Substitutions in a nanobody against a bacterial response regulator receiver protein

The target was a bacterial response regulator receiver protein.

Target sequence: MKTILFVEDEPTLQKTLSLALEQEGYTVKNALDGEIGLNLAKEIKPDLILLDLILPKMDGFEVLDELKKDDSTKSIPVIVLTNLESSQDIEKALVLGANTYLVKANYDLKEVIDKVKENIK

Starting nanobody, numbered sequentially along the chain: QVQLVESGGGLVQAGGSLRLSCAASGFTESIRVMGWYRQAPGKEREFVAAIGWSYDITYYADSVKGRFTISRDNAKNTVYLQMNSLKPEDTAVYYCAVRTVSGGSAYDYFDYWGQGTQVTVSS

In silico complex, binder last:
Amino acid sequence: MKTILFVEDEPTLQKTLSLALEQEGYTVKNALDGEIGLNLAKEIKPDLILLDLILPKMDGFEVLDELKKDDSTKSIPVIVLTNLESSQDIEKALVLGANTYLVKANYDLKEVIDKVKENIK
Amino acid sequence: QVQLVESGGGLVQAGGSLRLSCAASGFTESIRVMGWYRQAPGKEREFVAAIGWSYDITYYADSVKGRFTISRDNAKNTVYLQMNSLKPEDTAVYYCAVRTVSGGSAYDYFDYWGQGTQVTVSS
Repeated sequence: MKTILFVEDEPTLQKTLSLALEQEGYTVKNALDGEIGLNLAKEIKPDLILLDLILPKMDGFEVLDELKKDDSTKSIPVIVLTNLESSQDIEKALVLGANTYLVKANYDLKEVIDKVKENIK
Repeated sequence: QVQLVESGGGLVQAGGSLRLSCAASGFTESIRVMGWYRQAPGKEREFVAAIGWSYDITYYADSVKGRFTISRDNAKNTVYLQMNSLKPEDTAVYYCAVRTVSGGSAYDYFDYWGQGTQVTVSS
């Protein structure tokens, strides 16, 4: 059974996508802010992280940086799922080591799930 | 035919400098990031440095900050790694890496790797 950590502070998307992923056979753990997200990533070592960049406490760029510099979490694939769509934000996330960058407005739930399946081992 | 050609490796004394180059050719997708990884004998490949292709955003492994500088020349599709104050623990095969994006809204990312160039730092 594969575990996904979903770091997202918007509760409707968090609930909707988590249910869809659970229907696909994944275990989903949720974090409502970046600090909780980072701590859970270290504690549970999920098979994939879905990460919003706009988060309270610790923003998603900081979370991504911390994940990729820590030997225990740096190998975990990270899909960015966010409303930030500027080329500069995309470039920054890729430079920091994100595996995939998804702009929420461009993807429906099925497309997000397909990207999860492509990236999760 | 996608090609990544590394050059500039060699043998150098501790405290010395080397400059690596990686020329990319044959890409039909947009290059988004170029970077360097290294692998010492018996160790896993590790990240060294990366540079964004549009905005000069750079990122360095902690072990090389302040000693290594990544730079790019977009006209030549080339990335450079200036390595100063070299230490024996910098000894490794250095690999160039490219991340591209295909067009459209899907942001499909592809990773390409060079063959590697040996850097040996003697004490």

All structures and binding outcomes described here were computed, and none was measured.

Step 1 made Y109R in the nanobody's CDR3, and predicted affinity increased. The tyrosine had rested against target L94 and T100. Arginine kept the L94 contact, packed against target N99 and hydrogen-bonded to the backbones of G97, A98 and N99, in the last case through its own main chain. A long side chain tipped with hydrogen-bond donors probably suited the backbone carbonyls of this target loop. The variant became the template.

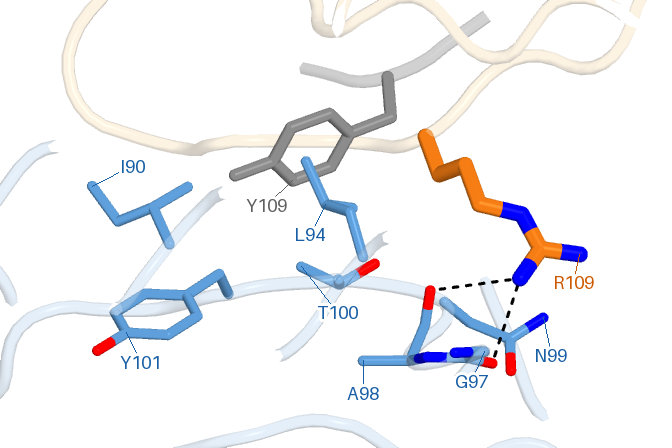
Y109R beside target L94 and G97 to T100, with the old side chain gray, the new one orange and target residues blue. Dashes in these pictures mark polar contacts in a single prediction; the description keeps to bonds found in a majority of the models.

Step 2 tried Y55F in CDR2, a large predicted loss. The tyrosine had lain along target helix residues S87, Q88 and E91, with its backbone bonded to E91. The variant could not be placed reliably on the target. Only a hydroxyl had been removed, and it had no clear bonding partner on the target at this stage, so the contacts did not explain the severity. Y55 was retained.

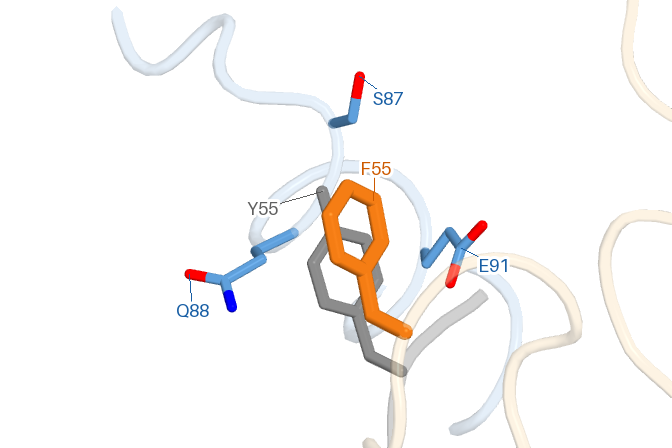
Y55F with target S87, Q88 and E91.

Step 3 combined R99T and A106Y in CDR3 and underperformed the template by a wide margin in silico. Binder R99 had reached the backbones of target L94 and V95, whereas the short threonine only grazed L94. Position 106 exchanged its contacts with target Y107 for packing against L102 and K115, and binder R32 and V101 lost touch with L94. Lost reach at 99 or added bulk at 106 could have been responsible, and neither substitution was kept.

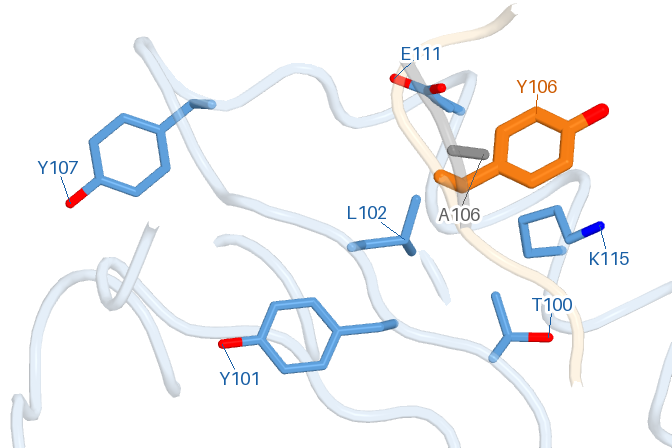
A106Y with target residues including L102, Y107 and K115.

In step 4, G52N in CDR2 was predicted to be strongly deleterious. The glycine had sat at the edge of contact with target E91 and V95, and with asparagine the binding mode became uncertain. Position 52 immediately precedes the three binder residues whose backbones bonded to E91, so a side chain there may have crowded the helix or distorted the loop. The template was unchanged.

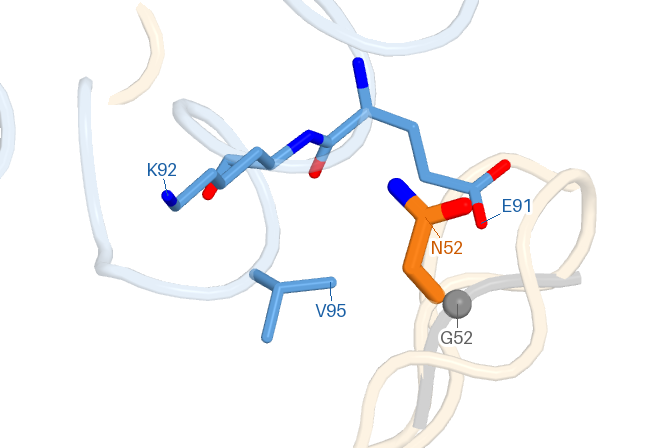
G52N laid onto the earlier design's pose, near target E91, K92 and V95.

Step 5 paired R32Y in CDR1 with D108N in CDR3, and predicted affinity fell sharply. Tyrosine extended the packing at position 32 from target L94 to I90 and E91 as well. Binder D108 had lain near the like-charged E118, but it had also formed a salt bridge with target K115 and a hydrogen bond with T100. Asparagine merely brushed T100. Losing those polar links may have outweighed the broader packing, although the two effects could not be separated. Both substitutions were dropped.

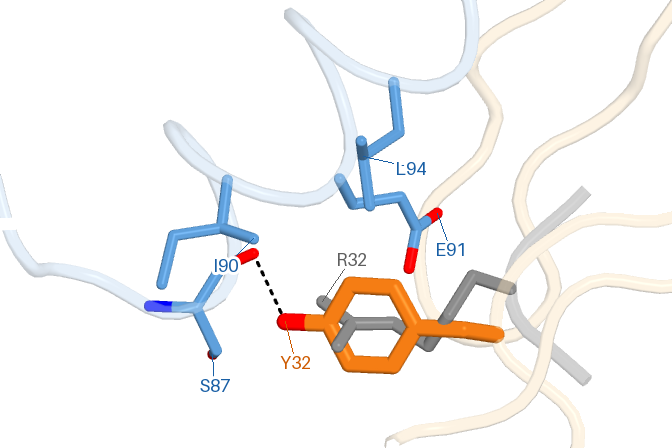
R32Y with target S87, I90, E91 and L94.

Step 6 introduced R32I in CDR1 and S54H in CDR2, which together outperformed the template in silico. Isoleucine packed against target E91 as well as the L94 that arginine had touched. Histidine preserved serine's main-chain bond to E91 and added one from its side chain. Binder Y55 also gained a hydrogen bond to target S87, while CDR3 gave up a few contacts. A compact hydrophobe beside a leucine and a donor beside a glutamate were both plausible matches, but neither was tested alone. The pair was carried forward.

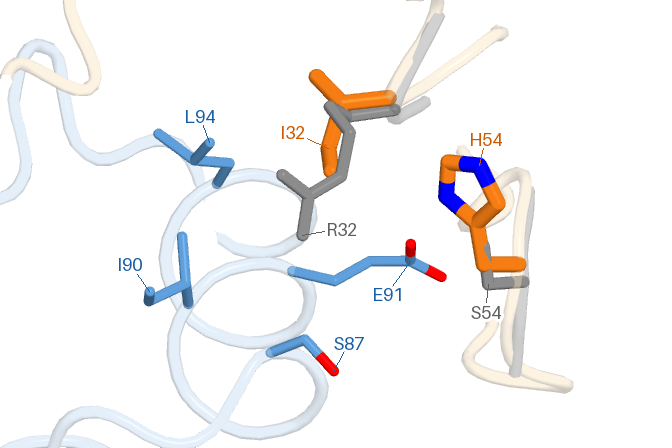
R32I and S54H with target S87, I90, E91 and L94.

Step 7 made G52E, and the result was a steep decrease in predicted affinity. In place of glycine's marginal contact with target E91 and V95, there was no dependable model of the complex. Glutamate could have been repelled by E91, but neutral asparagine had fared similarly, so limited space or a need for glycine's flexibility was the likelier shared cause. Glycine stayed.

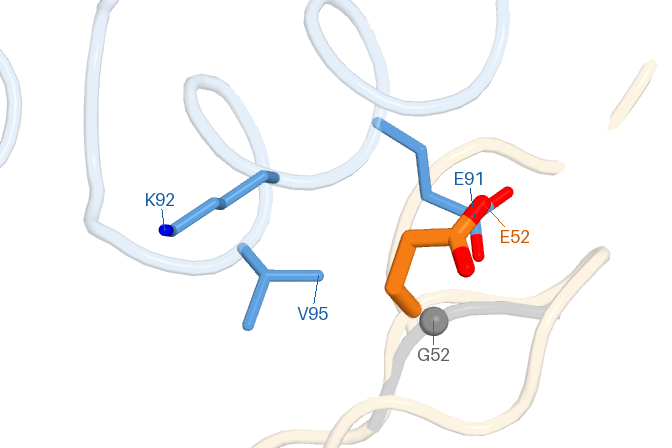
G52E laid onto the earlier design's pose, near target E91, K92 and V95.

In step 8, Y107N in the binder's CDR3 was predicted to be beneficial. The tyrosine had packed against target I90 and Y101. The nanobody now shifted, and asparagine lay against target K121 with its main chain bonded to N99. Binder R109 gained a bond to the V95 backbone and packing against G97, and binder K65 moved away from the like-charged target K69. Binder R99 lost its bond to the L94 backbone, and Y59 its contact with K69. The gain may have come from this resettling as much as from asparagine itself. This design became the template.

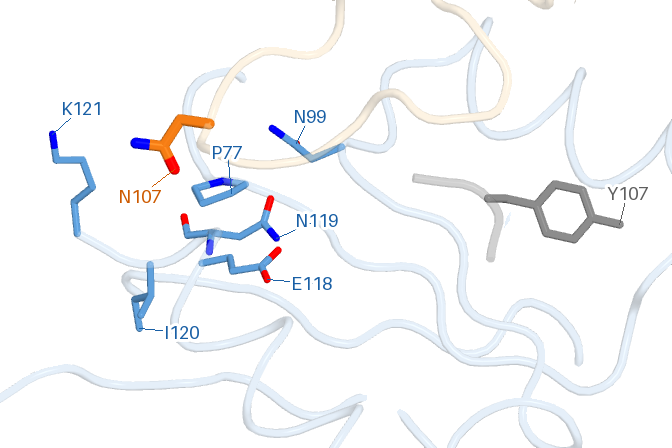
Y107N with the old binder laid onto the new pose, near target N99 and E118 to K121.

Step 9 restored the original tyrosine with R109Y, at a large predicted loss. Arginine had bonded to the backbone of target V95 and packed against G97. Tyrosine bonded to the L94 backbone instead and touched G97 and A98, but binder Y59 lost its packing against K68 and V95, and binder K65 again approached target K69. Together with step 1, this suggested that arginine fitted the end of the target helix better than a rigid ring did. R109 was kept.

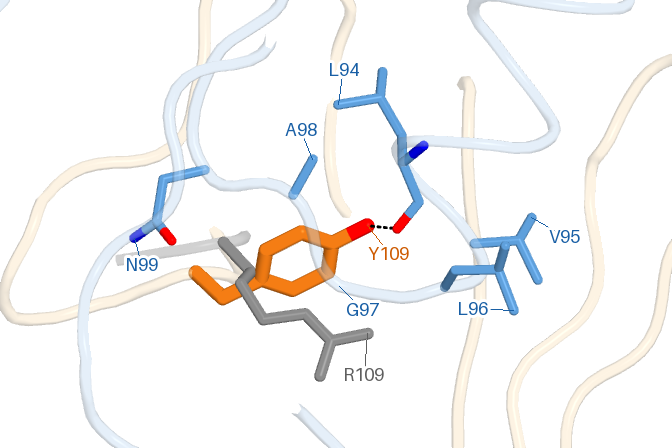
R109Y with target L94 to N99.

Step 10 tested Y55N, which greatly underperformed in silico. By now the tyrosine was hydrogen-bonded to target S87 in addition to lying along S87, Q88 and E91. The asparagine variant had no convincing placement. Asparagine is polar but short, and phenylalanine had offered a ring without a hydroxyl, so the site appeared to need both features. The template kept Y55.

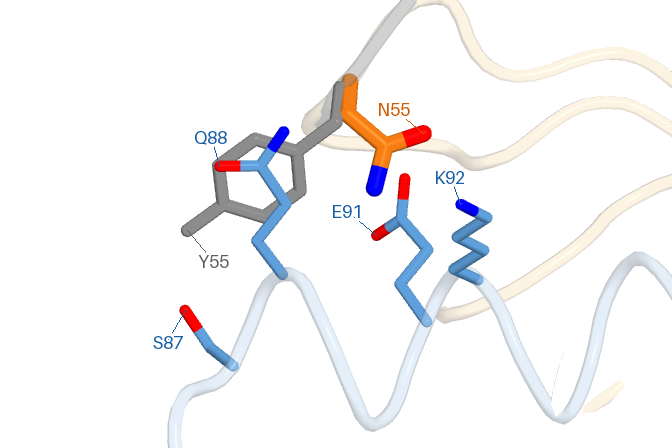
Y55N laid onto the earlier design's pose, near target S87, Q88, E91 and K92.

Step 11 combined I51L with Y55N, and predicted affinity again decreased steeply. Binder I51 had made only glancing contact with target V95, while Y55 had supplied packing and hydrogen bonds along the helix. The complex was once more poorly defined. Since Y55N had done this by itself, the step showed only that leucine at 51 did not rescue it. Neither was adopted.

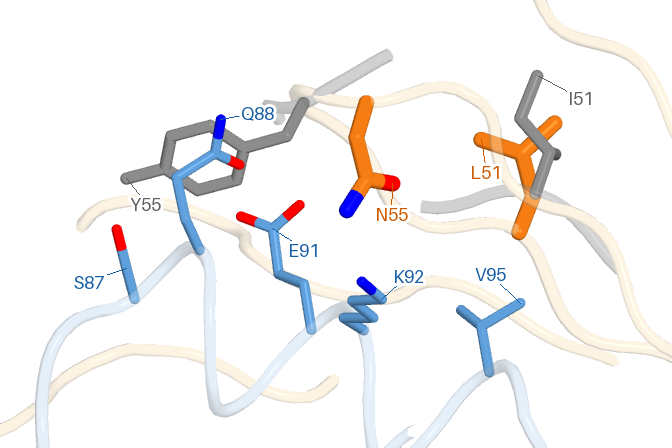
I51L and Y55N with target S87, Q88, E91, K92 and V95.

In step 12, A50V in CDR2 was predicted to be highly deleterious. Alanine had scarcely reached target V95, and valine packed against it. However, binder Y59 lost its own packing against V95 and K68. The branched side chain seems to have gained a contact at the expense of a more valuable one nearby. Alanine was retained.

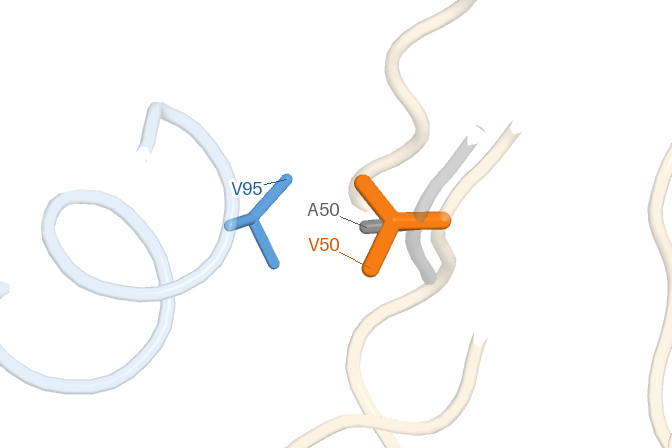
A50V beside target V95.

Step 13 made R99K in the binder and was predicted to be neutral. Lysine reproduced arginine's packing against target L94 and its hydrogen bond to the backbone of target N99. A long side chain ending in a positively charged donor apparently sufficed, with no special need for arginine. The template kept R99.

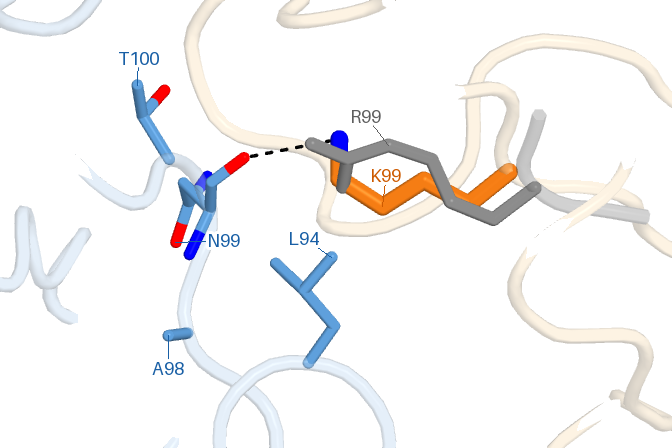
R99K with target L94, A98, N99 and T100.

Step 14, G104S in CDR3, left predicted affinity essentially unchanged. The glycine backbone had hydrogen-bonded to target T100, whereas serine made no consistent contact with the target. That bond therefore seemed to contribute little. The substitution was not carried forward.

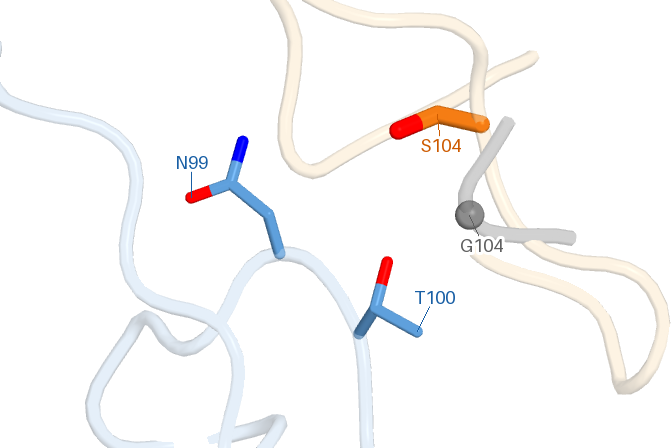
G104S near target N99 and T100.

Step 15 tried Y59W in CDR2 and gave a large predicted loss. Tyrosine had bonded to both the side chain and the backbone of target D65 while packing against D65, K68, V95 and L96. Tryptophan kept much of this but lost the backbone bond and the packing against D65. The nanobody shifted, and although binder R99 and N107 found new hydrogen bonds, R109 lost its hold on target V95 and G97. The larger ring probably could not fit without displacing the rest of the interface. Y59 stayed.

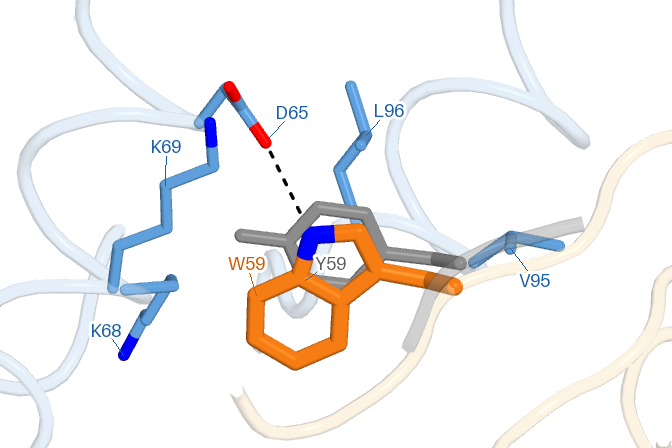
Y59W with target D65, K68, K69, V95 and L96.

In step 16, Y55K underperformed the template heavily in silico. Tyrosine's contacts with target S87, Q88 and E91 gave way to an uncertain binding mode. Lysine might in principle have paired with E91, but like phenylalanine and asparagine it lacked the hydroxyl-bearing ring that this surface seemed to prefer. Y55 was retained.

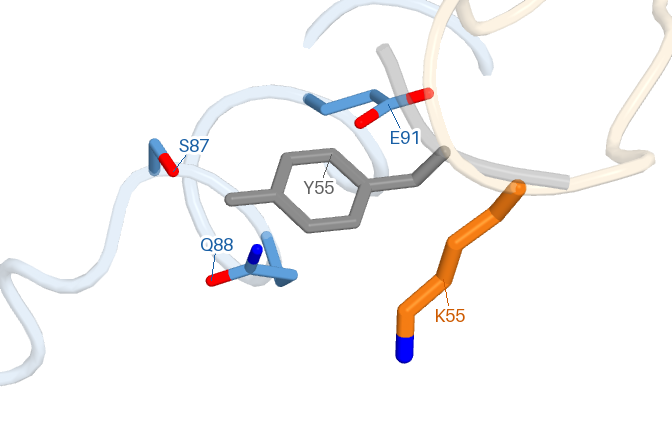
Y55K with target S87, Q88 and E91.

The best design overall was the one from step 8, carrying R32I, S54H, Y107N and Y109R. Its predicted affinity was far higher than that of the starting nanobody, and its interface was modelled with confidence.

Final sequence: QVQLVESGGGLVQAGGSLRLSCAASGFTESIIVMGWYRQAPGKEREFVAAIGWHYDITYYADSVKGRFTISRDNAKNTVYLQMNSLKPEDTAVYYCAVRTVSGGSANDRFDYWGQGTQVTVSS

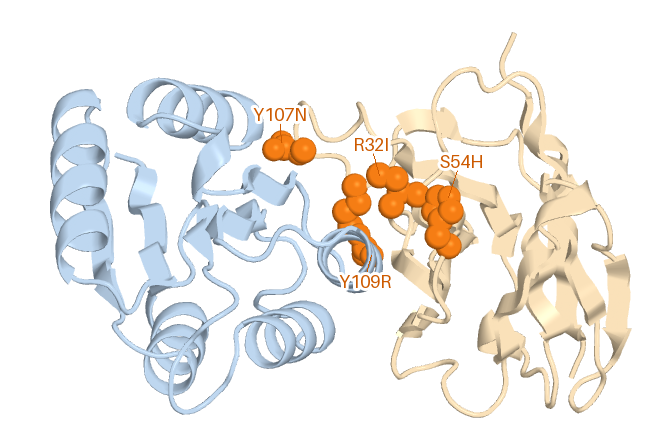
The whole final complex, with the target pale blue, the binder pale orange and the side chains that differ from the start as orange spheres.

Overall, the predictions favored a binder that gripped the target helix from S87 to L96 and bonded to the loop after it. Target E91 took hydrogen bonds from the backbones of binder W53, H54 and Y55 and from the H54 side chain, while binder I32, V33 and I57 covered target L94 and V95 with aliphatic side chains. Tyrosine was preferred at binder position 55, against target S87, Q88 and E91, and at 59, where it linked target D65 and K68 with V95 and L96.

In CDR3, the predictions favored long, positively charged donors facing the target backbone: arginine at 109, and arginine or lysine at 99. They preferred a small polar asparagine to tyrosine at binder position 107, and tolerated serine at 104. They argued against replacing binder G52 or Y55, adding bulk at 50 or 59, or returning to tyrosine at 109, and they warned that a new local contact could be a poor trade when it loosened contacts elsewhere.